# Antibody Fv mutants against a CoA-binding domain-containing protein

Target, a CoA-binding domain-containing protein from Pezizomycotina (possibly a single domain; residues unprefixed): METAIRTFFANPRFAVVGASSDTAKYGYKVFAWYLSHGLPVTGINPKTPTILEQQTVPGLDSLEAPSETSVSIITPPAITLKTVERAKELGIKVVWCQPGSENEEVLQFAKNNGITCIANGACVLVDGENGLKLAGRDWKL

Starting Fv (heavy chain H:, light chain L:, each numbered sequentially): VH: QVQLVQSGAEVKKPGASVKVSCKASGYTFTKHYLSWVRQAPGQGLEWMGWIDPEEDWSNYAQKLQGRVTMTTDTSTSTAYMELRSLRSDDTAVYYCARHSEDDPDAIDLWGRGTLVTVSS VL: DIQMTQSPSSVSASVGDRVTITCRASQGKELPLAWYQQKPGKAPKLLIYAASTLQSGVPSRFSGSGSGTDFTLTISSLQPEDFATYYCQQSIFYLSTFGGGTKVEIK

In silico complex, binder last:
């Protein structure tokens, strides 16, 4: 798991699929975590054009450099599967499924297609700062 | 007022199922996660699971996987918890519980509880 | 598995006393922690979230502190209405664990 987390934070850019403007939702907290740490992050939300005063994009297709982007996912497993399928097509190499976002189908697809998938209860809100340290990356709160 | 109103007490036999309802009022139902928490007589609180009404997305405590189903009806702002294959140690007060707008890890609104008694 | 151990399991104290309740996590992760008060026959009530943030409407005599594995709820001057059982909770996403509770009895 530490190797996968190091790989995740080695990329220069990040995206949050399931970013939310609702302060009562984990998609808000995860997006805010990246912003508060000064990490270059794009929020992905098909309905909400601005979250935390940042412009969002509707899907992974709108990322400027997908192959250099690590993706945090906070969606139901069926949506996560579609996201990881599209991630393969775009050359995204590493995803972080927040708790409850993955199932066996998601994990098997990622494995079969060479996508590094952080899952099984790992949470960026818990392990993210240690992950930045493992990758030798500075951050600012 | 902002409140969660739960269905009335139930008496069940072992092997039966129970479905407890929780009607929300005074706030936007889909903006908050809901949890179910139970408390056996004289015991502490046990978290059972969590649901996002907006996404119809639920996650259950591992000990209850396969026996519990949590659903919502957004048209009536009502959450449901069904527990199947009841055992006597399922006797408890069952609470529905709204997660805070300020911190989704905390619960800021509780129903009054529904006593479910499982006895022969 | 993260387990939360509360201590003491009960305490008897007089009105005006300072009461301290502790909660220890089995693992040293930086997880959010909340404190709840439950009076007999009633649902729990949120007192403190994020270890130290006082919930709106909660009297300032309640305070929370701590980080890592060790957390404390303090009642600076115990009042008769503070007779209750207190629970800690760690929760992140759907991962939630309650402590065993601390019963506070007024002498």
């Amino acid at each position: 798991m530490e190797t996968a987390i190091r790989t995740f934070f080695a990329n220069p850019r990040f995206a949050v699929v399931g970013a939310s403007s609702d302060t009562a939702k984990y998609g808000y907290k995860v997006f805010a975590w990246y912003l508060s740490h000064g990490l270059p992050v794009t929020g992905i939300n098909p309905k909400t054009p601005t979250i935390l005063e940042q412009q969002t994009v509707p899907g992974l297709d709108s990322l400027e450099a997908p192959s250099e982007t690590s993706v945090s996912i906070i969606t139901p497993p069926a949506i996560t599967l579609k996201t990881v399928e599209r991630a393969k097509e775009l050359g995204i190499k590493v995803v972080w499924c927040q708790p409850g976002s993955e199932n066996e189908e998601v994990l098997q697809f990622a494995k079969n297609n060479g996508i590094t998938c952080i899952a099984n209860g790992a949470c960026v809100l818990v392990d993210g700062e240690n992950g930045l340290k493992l990758a030798g990356r500075d951050w600012k709160l | 007022q902002v409140q969660l109103v739960q269905s009335g007490a139930e008496v069940k036999k072992p092997g039966a199922s129970v479905k407890v309802s929780c009607k929300a009022s005074g706030y936007t139902f889909t903006k908050h996660y809901l949890s179910w928490v139970r408390q056996a007589p004289g015991q502490g609180l046990e978290w059972m699971g969590w649901i996002d009404p907006e996404e119809d997305w639920s996650n259950y405590a591992q000990k209850l996987q396969g026996r519990v189903t949590m659903t919502t009806d957004t048209s009536t702002s009502t959450a449901y918890m069904e527990l199947r294959s009841l055992r006597s140690d399922d006797t408890a007060v069952y609470y529905c519980a709204r997660h805070s707008e300020d911190d989704p890890d905390a619960i800021d609104l509780w129903g009054r509880g529904t006593l479910v008694t499982v006895s022969s | 598995d993260i387990q939360m151990t509360q201590s003491p399991s009960s305490v008897s104290a007089s009105v005006g006393d300072r009461v301290t309740i502790t909660c220890r996590a089995s693992q040293g992760k930086e997880l959010p922690l909340a404190w709840y008060q439950q009076k007999p026959g009633k649902a729990p009530k949120l007192l403190i979230y994020a270890a130290s943030t006082l919930q709106s409407g909660v009297p300032s005599r309640f305070s929370g502190s701590g980080s890592g594995t060790d957390f404390t709820l303090t009642i600076s001057s115990l009042q008769p209405e503070d007779f209750a059982t207190y629970y800690c909770q760690q929760s992140i996403f759907y991962l939630s664990t309650f402590g065993g509770g601390t019963k506070v009895e007024i002498k």

All structures and binding effects described here are computed predictions, not measurements.

## 1. Mutant L:L31V + L:F93M

With L:L31V + L:F93M, predicted association with the target improves. In CDR-L1, the smaller valine still meets V126. In CDR-L3, methionine gives up the phenylalanine's contact with I74 but keeps Y26, Q98, P99, C123 and the backbone hydrogen bond to Y26, while L:I92 gains C123. A flexible nonpolar chain may fit this patch more easily than a ring, although the two mutations are not separated. This becomes the working design.

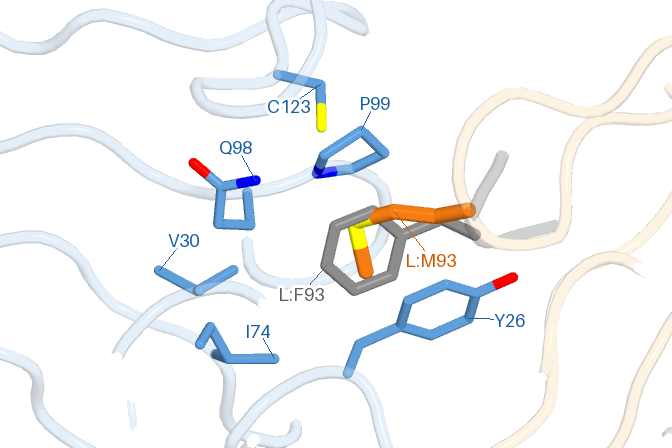
L:F93M beside Y26, I74, Q98, P99 and C123, with the old side chain gray, the new one orange and target residues blue. Here and below, any dashes link polar atoms that lie close in one sampled model; some don't hold up in repeat predictions, and the text doesn't count them.

## 2. Mutant H:W57V + H:E101N

The interface of H:W57V + H:E101N is likely far poorer than that of the working design, and the complex cannot be modelled reliably. The CDR-H2 tryptophan covers I74, T75, P76 and G100 and hydrogen-bonds to the G100 backbone, whereas H:E101 only grazes T23 and A24. Valine lacks both the broad ring and its hydrogen-bond donor, making it the likelier cause.

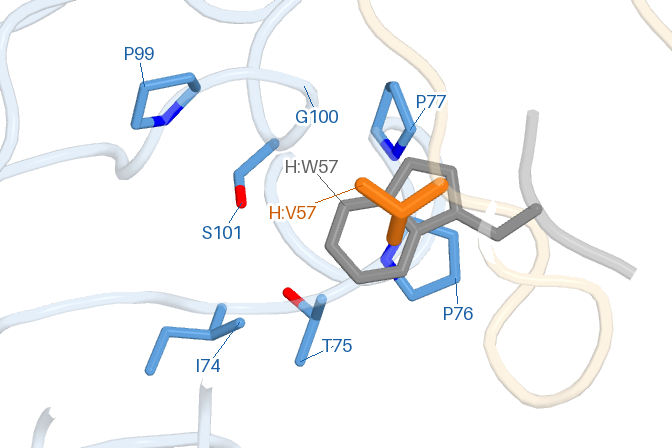
H:W57V near I74, T75, P76 and G100.

## 3. Mutant H:W57Y + L:Y94I

The H:W57Y + L:Y94I mutant is predicted to bind worse. Tyrosine retains T75, P76 and G100 but loses I74, and hydrogen-bonds to S101 instead of the G100 backbone. L:I94 keeps P99 but not G100, and L:K29 loses V126 and its salt bridge to D127. Even an aromatic replacement seems to cover this surface incompletely. Neither mutation is kept.

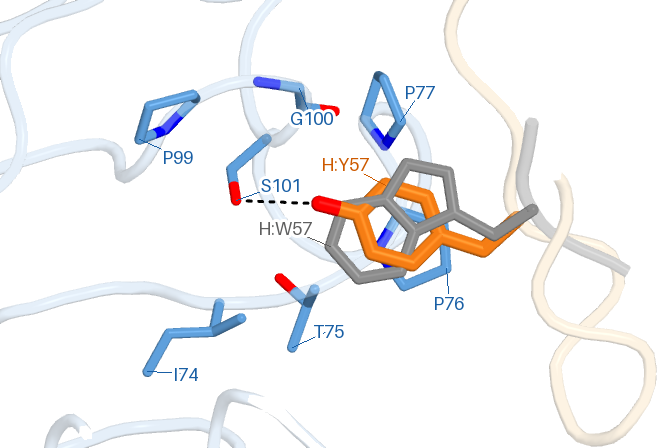
H:W57Y near I74, T75, P76, G100 and S101.

## 4. Mutant L:S91G + L:L95P

With L:S91G + L:L95P, modelled association holds roughly steady. Both CDR-L3 positions are marginal: L:91 brushes Y26 before and after, and proline drops the leucine's faint contact with P99. H:D52 gains packing against K25, perhaps offsetting the contacts lost by L:M93 (Q98, C123) and L:K29 (V126). The working design is unchanged.

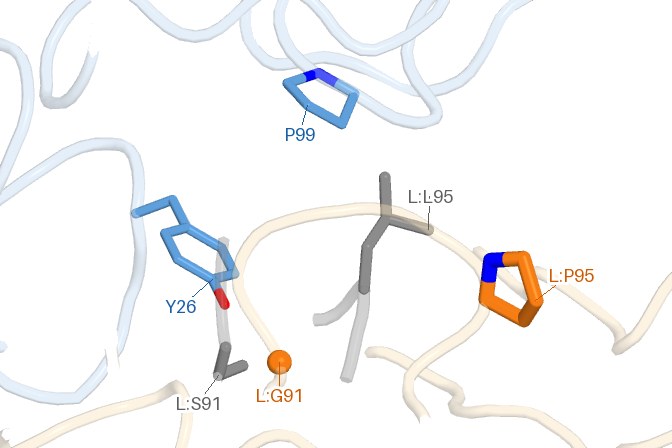
L:S91G + L:L95P with Y26 and P99.

## 5. Mutant H:T30D + H:W57Y + H:E101M + L:M93F

The expected interface for H:T30D + H:W57Y + H:E101M + L:M93F is much weaker. H:Y57 now reaches only P76, H:D30 loses the threonine's backbone hydrogen bond to K25, and the H:D103 salt bridge to K29 disappears. H:M101 settles against A24 and L:F93 regains I74, apparently without compensating. The mutant is discarded.

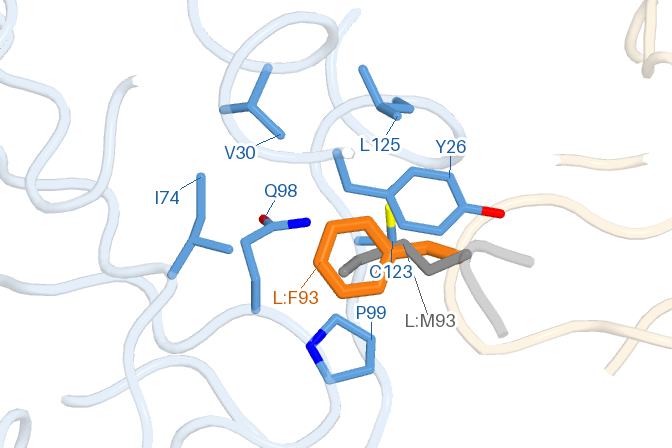
L:M93F beside Y26, I74, Q98, P99 and C123.

## 6. Mutant H:H32Y + H:Y33E + H:P104M + L:K29M

The H:H32Y + H:Y33E + H:P104M + L:K29M mutant is computed to bind far worse, with no dependable placement on the target. H:H32 is peripheral, but H:Y33 in CDR-H1 lies against K25 and Y26, H:P104 in CDR-H3 meets A24, Y26 and K29, and L:K29 pairs with D127. Removing two rings around Y26 together with a complementary charge plausibly explains the failure, and nothing carries forward.

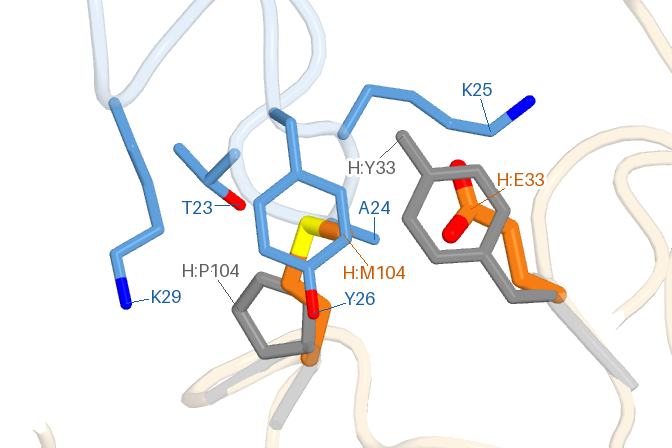
H:P104M and H:Y33E, overlaid on the earlier design's pose, near A24, K25, Y26 and K29.

## 7. Mutant H:Y33V + H:W57L

With H:Y33V + H:W57L, predicted association deteriorates sharply. H:V33 has no stable contact, forfeiting the tyrosine's packing and its hydrogen bond to the Y26 backbone. H:L57 keeps only T75 and P76. H:P104 also releases Y26 and H:D103 releases K29, although L:Y94 gains a hydrogen bond to the A24 backbone. Hydrophobicity alone seems unable to replace this aromatic pair, which is retained.

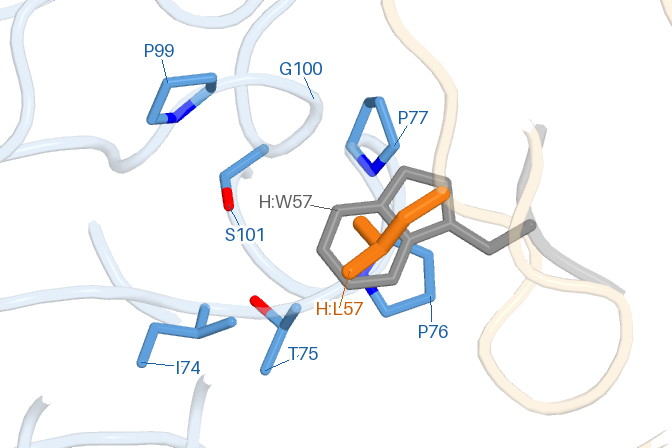
H:W57L near I74, T75, P76 and G100.

## 8. Mutant H:N59D + L:L95M

The modelled interface for H:N59D + L:L95M is far less favorable. The original residues merely graze G100 and P99, respectively; aspartate instead brushes P77, and methionine makes no lasting contact. The binder shifts, gaining contacts with D22, P76 and K47 while H:Y33 loses Y26 and H:W57 loses I74. The local contacts do not explain the shift. Both mutations are dropped.

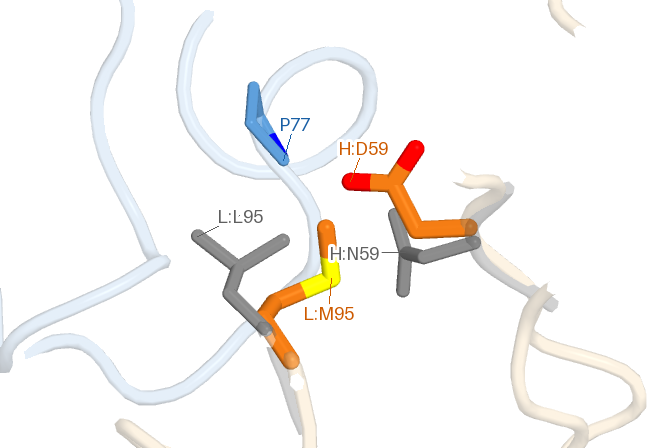
H:N59D + L:L95M with P77, the old binder overlaid on the new pose.

## 9. Mutant H:H32R + H:E55D + L:E30N + L:Y94S

The H:H32R + H:E55D + L:E30N + L:Y94S mutant is predicted to bind better. All the new side chains touch only lightly: H:R32 at A24, H:D55 at P76, L:N30 at L125 and E129, and L:S94 at P99, giving up the tyrosine's packing against P99 and G100. H:E101 gains a main-chain hydrogen bond with A24 and L:I92 gains L125, while L:I92 and L:M93 lose C123. Removing a negative charge near E129 may help, but no single cause is evident. All four enter the working design.

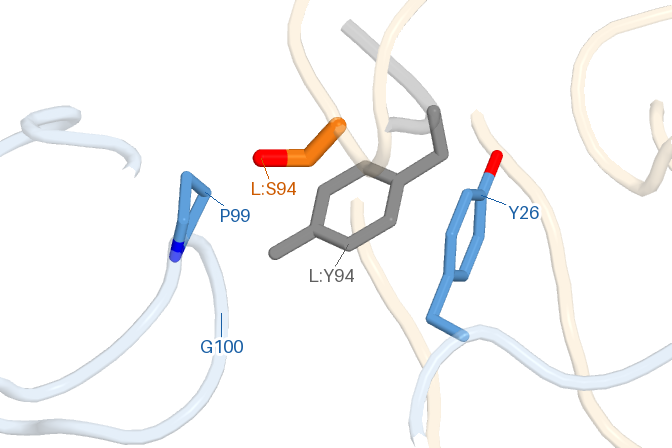
L:Y94S near Y26, P99 and G100.

## 10. Mutant H:Y33D + H:D52Q + H:D105P + L:L95I

With H:Y33D + H:D52Q + H:D105P + L:L95I, computed association falls steeply and no credible pose emerges. L:L95 only skims G121, but the other mutations remove the ring against K25 and Y26, the H:D52 salt bridge to K25, and the H:D105 side chain that bonds to Y26 and K29. These combined losses probably leave this region unanchored. The working design stands.

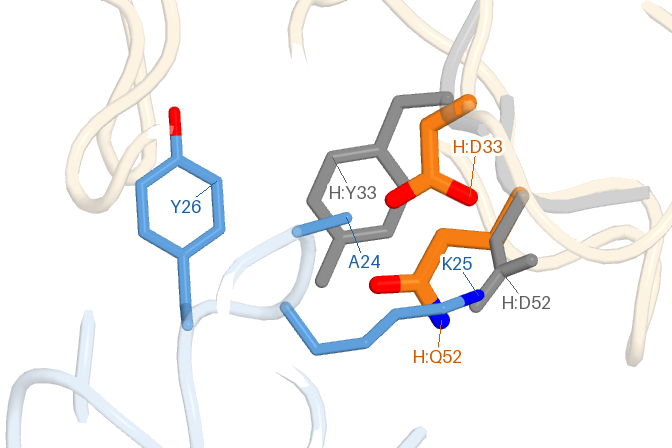
H:Y33D and H:D52Q, overlaid on the earlier design's pose, near A24, K25 and Y26.

## 11. Mutant H:D105G + L:K29R

The interface of H:D105G + L:K29R is likely better than that of the working design. Where lysine now only grazes V126, arginine rests against it, pairs with D127 and hydrogen-bonds to the G121 backbone, as its longer reach and branched guanidinium group allow. H:G105 surrenders the salt bridge to K29 and the packing against Y26, but bonds to Y26 through its backbone. H:K31 gains a salt bridge to D22 and H:D52 packs against K25, while H:W50 leaves Y26 and H:E101 trades backbone bonds to T23 and A24 for a side-chain bond to T23. Both mutations are carried forward.

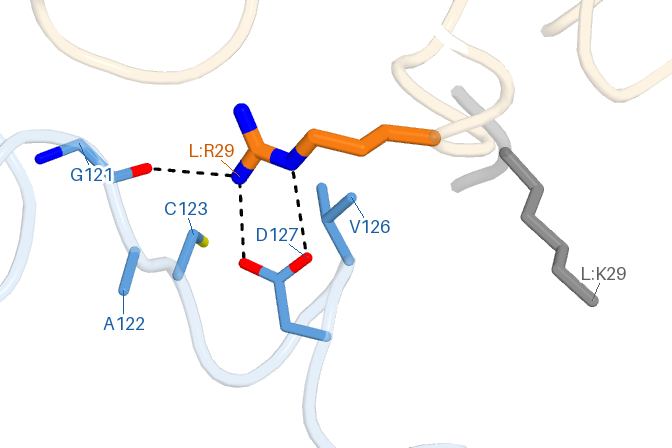
L:K29R near G121, V126 and D127, the old binder overlaid on the new pose.

## 12. Mutant H:P104V + L:R29K + L:L33V + L:M93F

The H:P104V + L:R29K + L:L33V + L:M93F mutant is expected to bind worse. H:V104 preserves contact with Y26 and K29, and L:33 stays off the target. However, lysine loses G121 and D127, L:F93 loses Q98, P99 and its backbone bond to Y26, and L:I92 leaves V126. The two reversions are therefore the likelier causes, and the mutant is set aside.

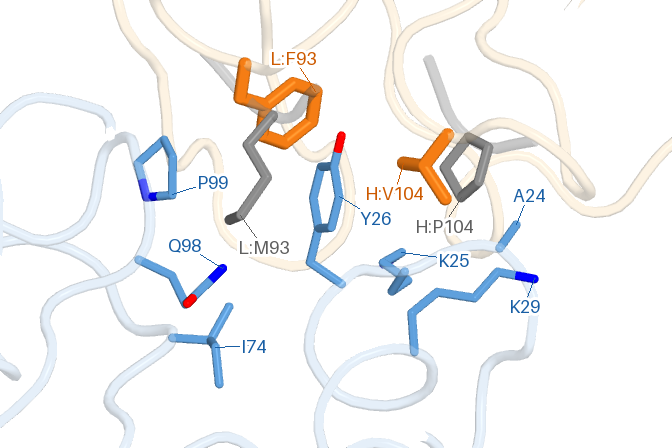
H:P104V and L:M93F near Y26, K29, Q98 and P99.

## 13. Mutant H:T30S + H:D102G

With H:T30S + H:D102G, predicted association is essentially unchanged. The hydrogen bond from H:30 to K25 uses the backbone and survives with serine, while H:102 only skirts K29 in either form. Neither the threonine methyl nor the aspartate appears important. The working design stays as it is.

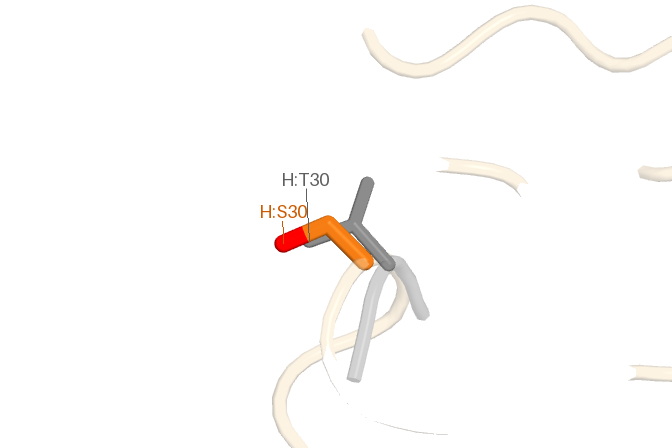
H:T30S, with no target residue close enough to be drawn.

## 14. Mutant H:S100Q + L:S94N

The modelled interface for H:S100Q + L:S94N is about equal to that of the working design. H:100 remains marginal at A24, and L:N94 exchanges the serine's hydrogen bond to the G100 backbone for packing against Y26. H:D102 gains a backbone bond to K29, while L:I92 loses V126 and L:L95 loses G121. The changes seem to cancel, and neither mutation is adopted.

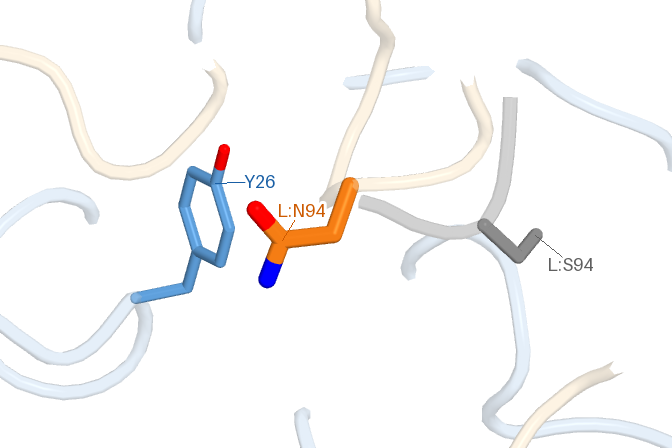
L:S94N beside Y26, the old binder overlaid on the new pose.

## 15. Mutant H:Y33K + H:E101Q

The H:Y33K + H:E101Q mutant is predicted to bind much worse. Glutamine keeps T23 and A24, losing only a backbone bond to K29. Lysine, by contrast, scarcely reaches Y26 and puts a positive charge where tyrosine lay against K25. Neighboring contacts of H:T30 and H:D52 with K25, and of H:K31 with D22, also vanish, suggesting that the ring helps organize this patch. The mutant is not kept.

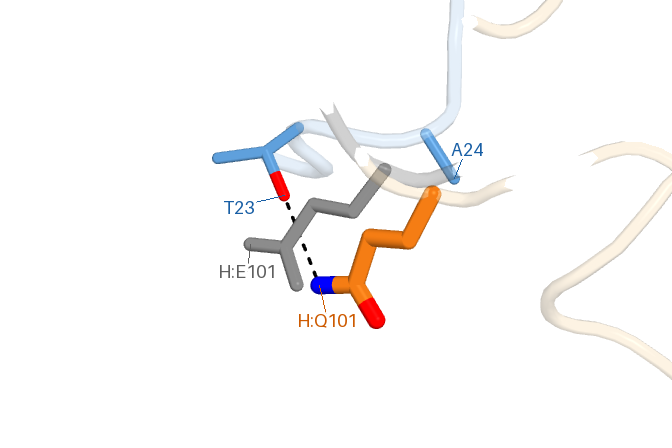
H:E101Q near T23 and A24.

## 16. Mutant L:R29K + L:I92V

With L:R29K + L:I92V, computed association weakens. Lysine again loses G121 and D127 and only brushes V126. The shorter valine gives up the isoleucine's packing against Y26, C123 and V126 for faint contacts with P99 and G121. Both positions may need the extra reach, although their effects are not separated. The working design is retained.

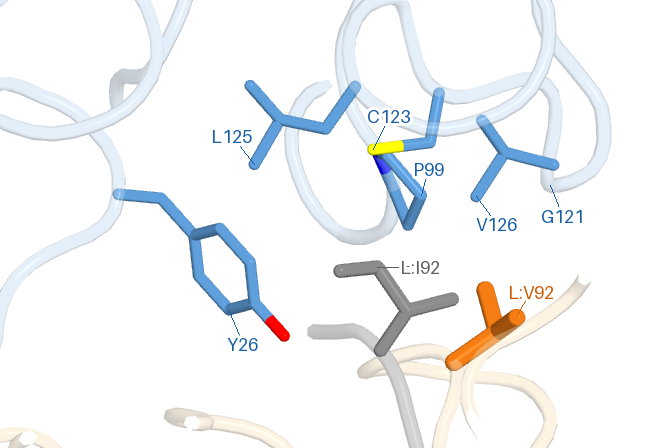
L:I92V near Y26, P99, G121, C123 and V126.

## Final design and target preferences

The best design is mutant 11, which carries H:H32R + H:E55D + H:D105G + L:K29R + L:E30N + L:L31V + L:F93M + L:Y94S. It is predicted to bind far better than the starting Fv, with a confidently modelled interface.

Final sequence: VH: QVQLVQSGAEVKKPGASVKVSCKASGYTFTKRYLSWVRQAPGQGLEWMGWIDPEDDWSNYAQKLQGRVTMTTDTSTSTAYMELRSLRSDDTAVYYCARHSEDDPGAIDLWGRGTLVTVSS VL: DIQMTQSPSSVSASVGDRVTITCRASQGRNVPLAWYQQKPGKAPKLLIYAASTLQSGVPSRFSGSGSGTDFTLTISSLQPEDFATYYCQQSIMSLSTFGGGTKVEIK

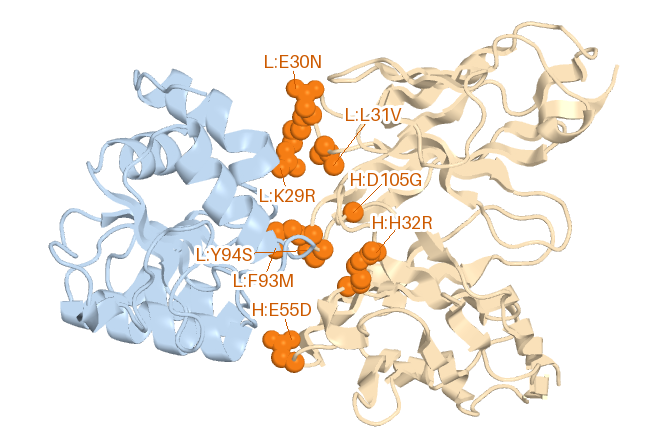
The final complex, with the target pale blue, the binder pale orange and side chains that differ from the start as orange spheres.

The predictions favor enclosing Y26 with tyrosine at H:33, a compact nonpolar residue at H:104, isoleucine at L:92 and flexible methionine at L:93, supported by backbone hydrogen bonds from H:105 and L:93. They favor tryptophan at H:57 to span I74, T75, P76 and G100, and an aliphatic residue at L:31 against V126. Complementary charges complete the interface: H:D52 with K25, H:K31 with D22, and arginine in preference to lysine at L:29 for D127 and the G121 backbone.

H:30, H:100, H:102 and L:94 appear to tolerate some variation. The predictions argue most strongly against charged or small aliphatic residues at H:33 and smaller side chains at H:57, though each was tested only alongside other mutations. They also caution against phenylalanine at L:93, shortening L:92, and assuming that lightly contacting positions such as H:59 and L:95 can be changed freely.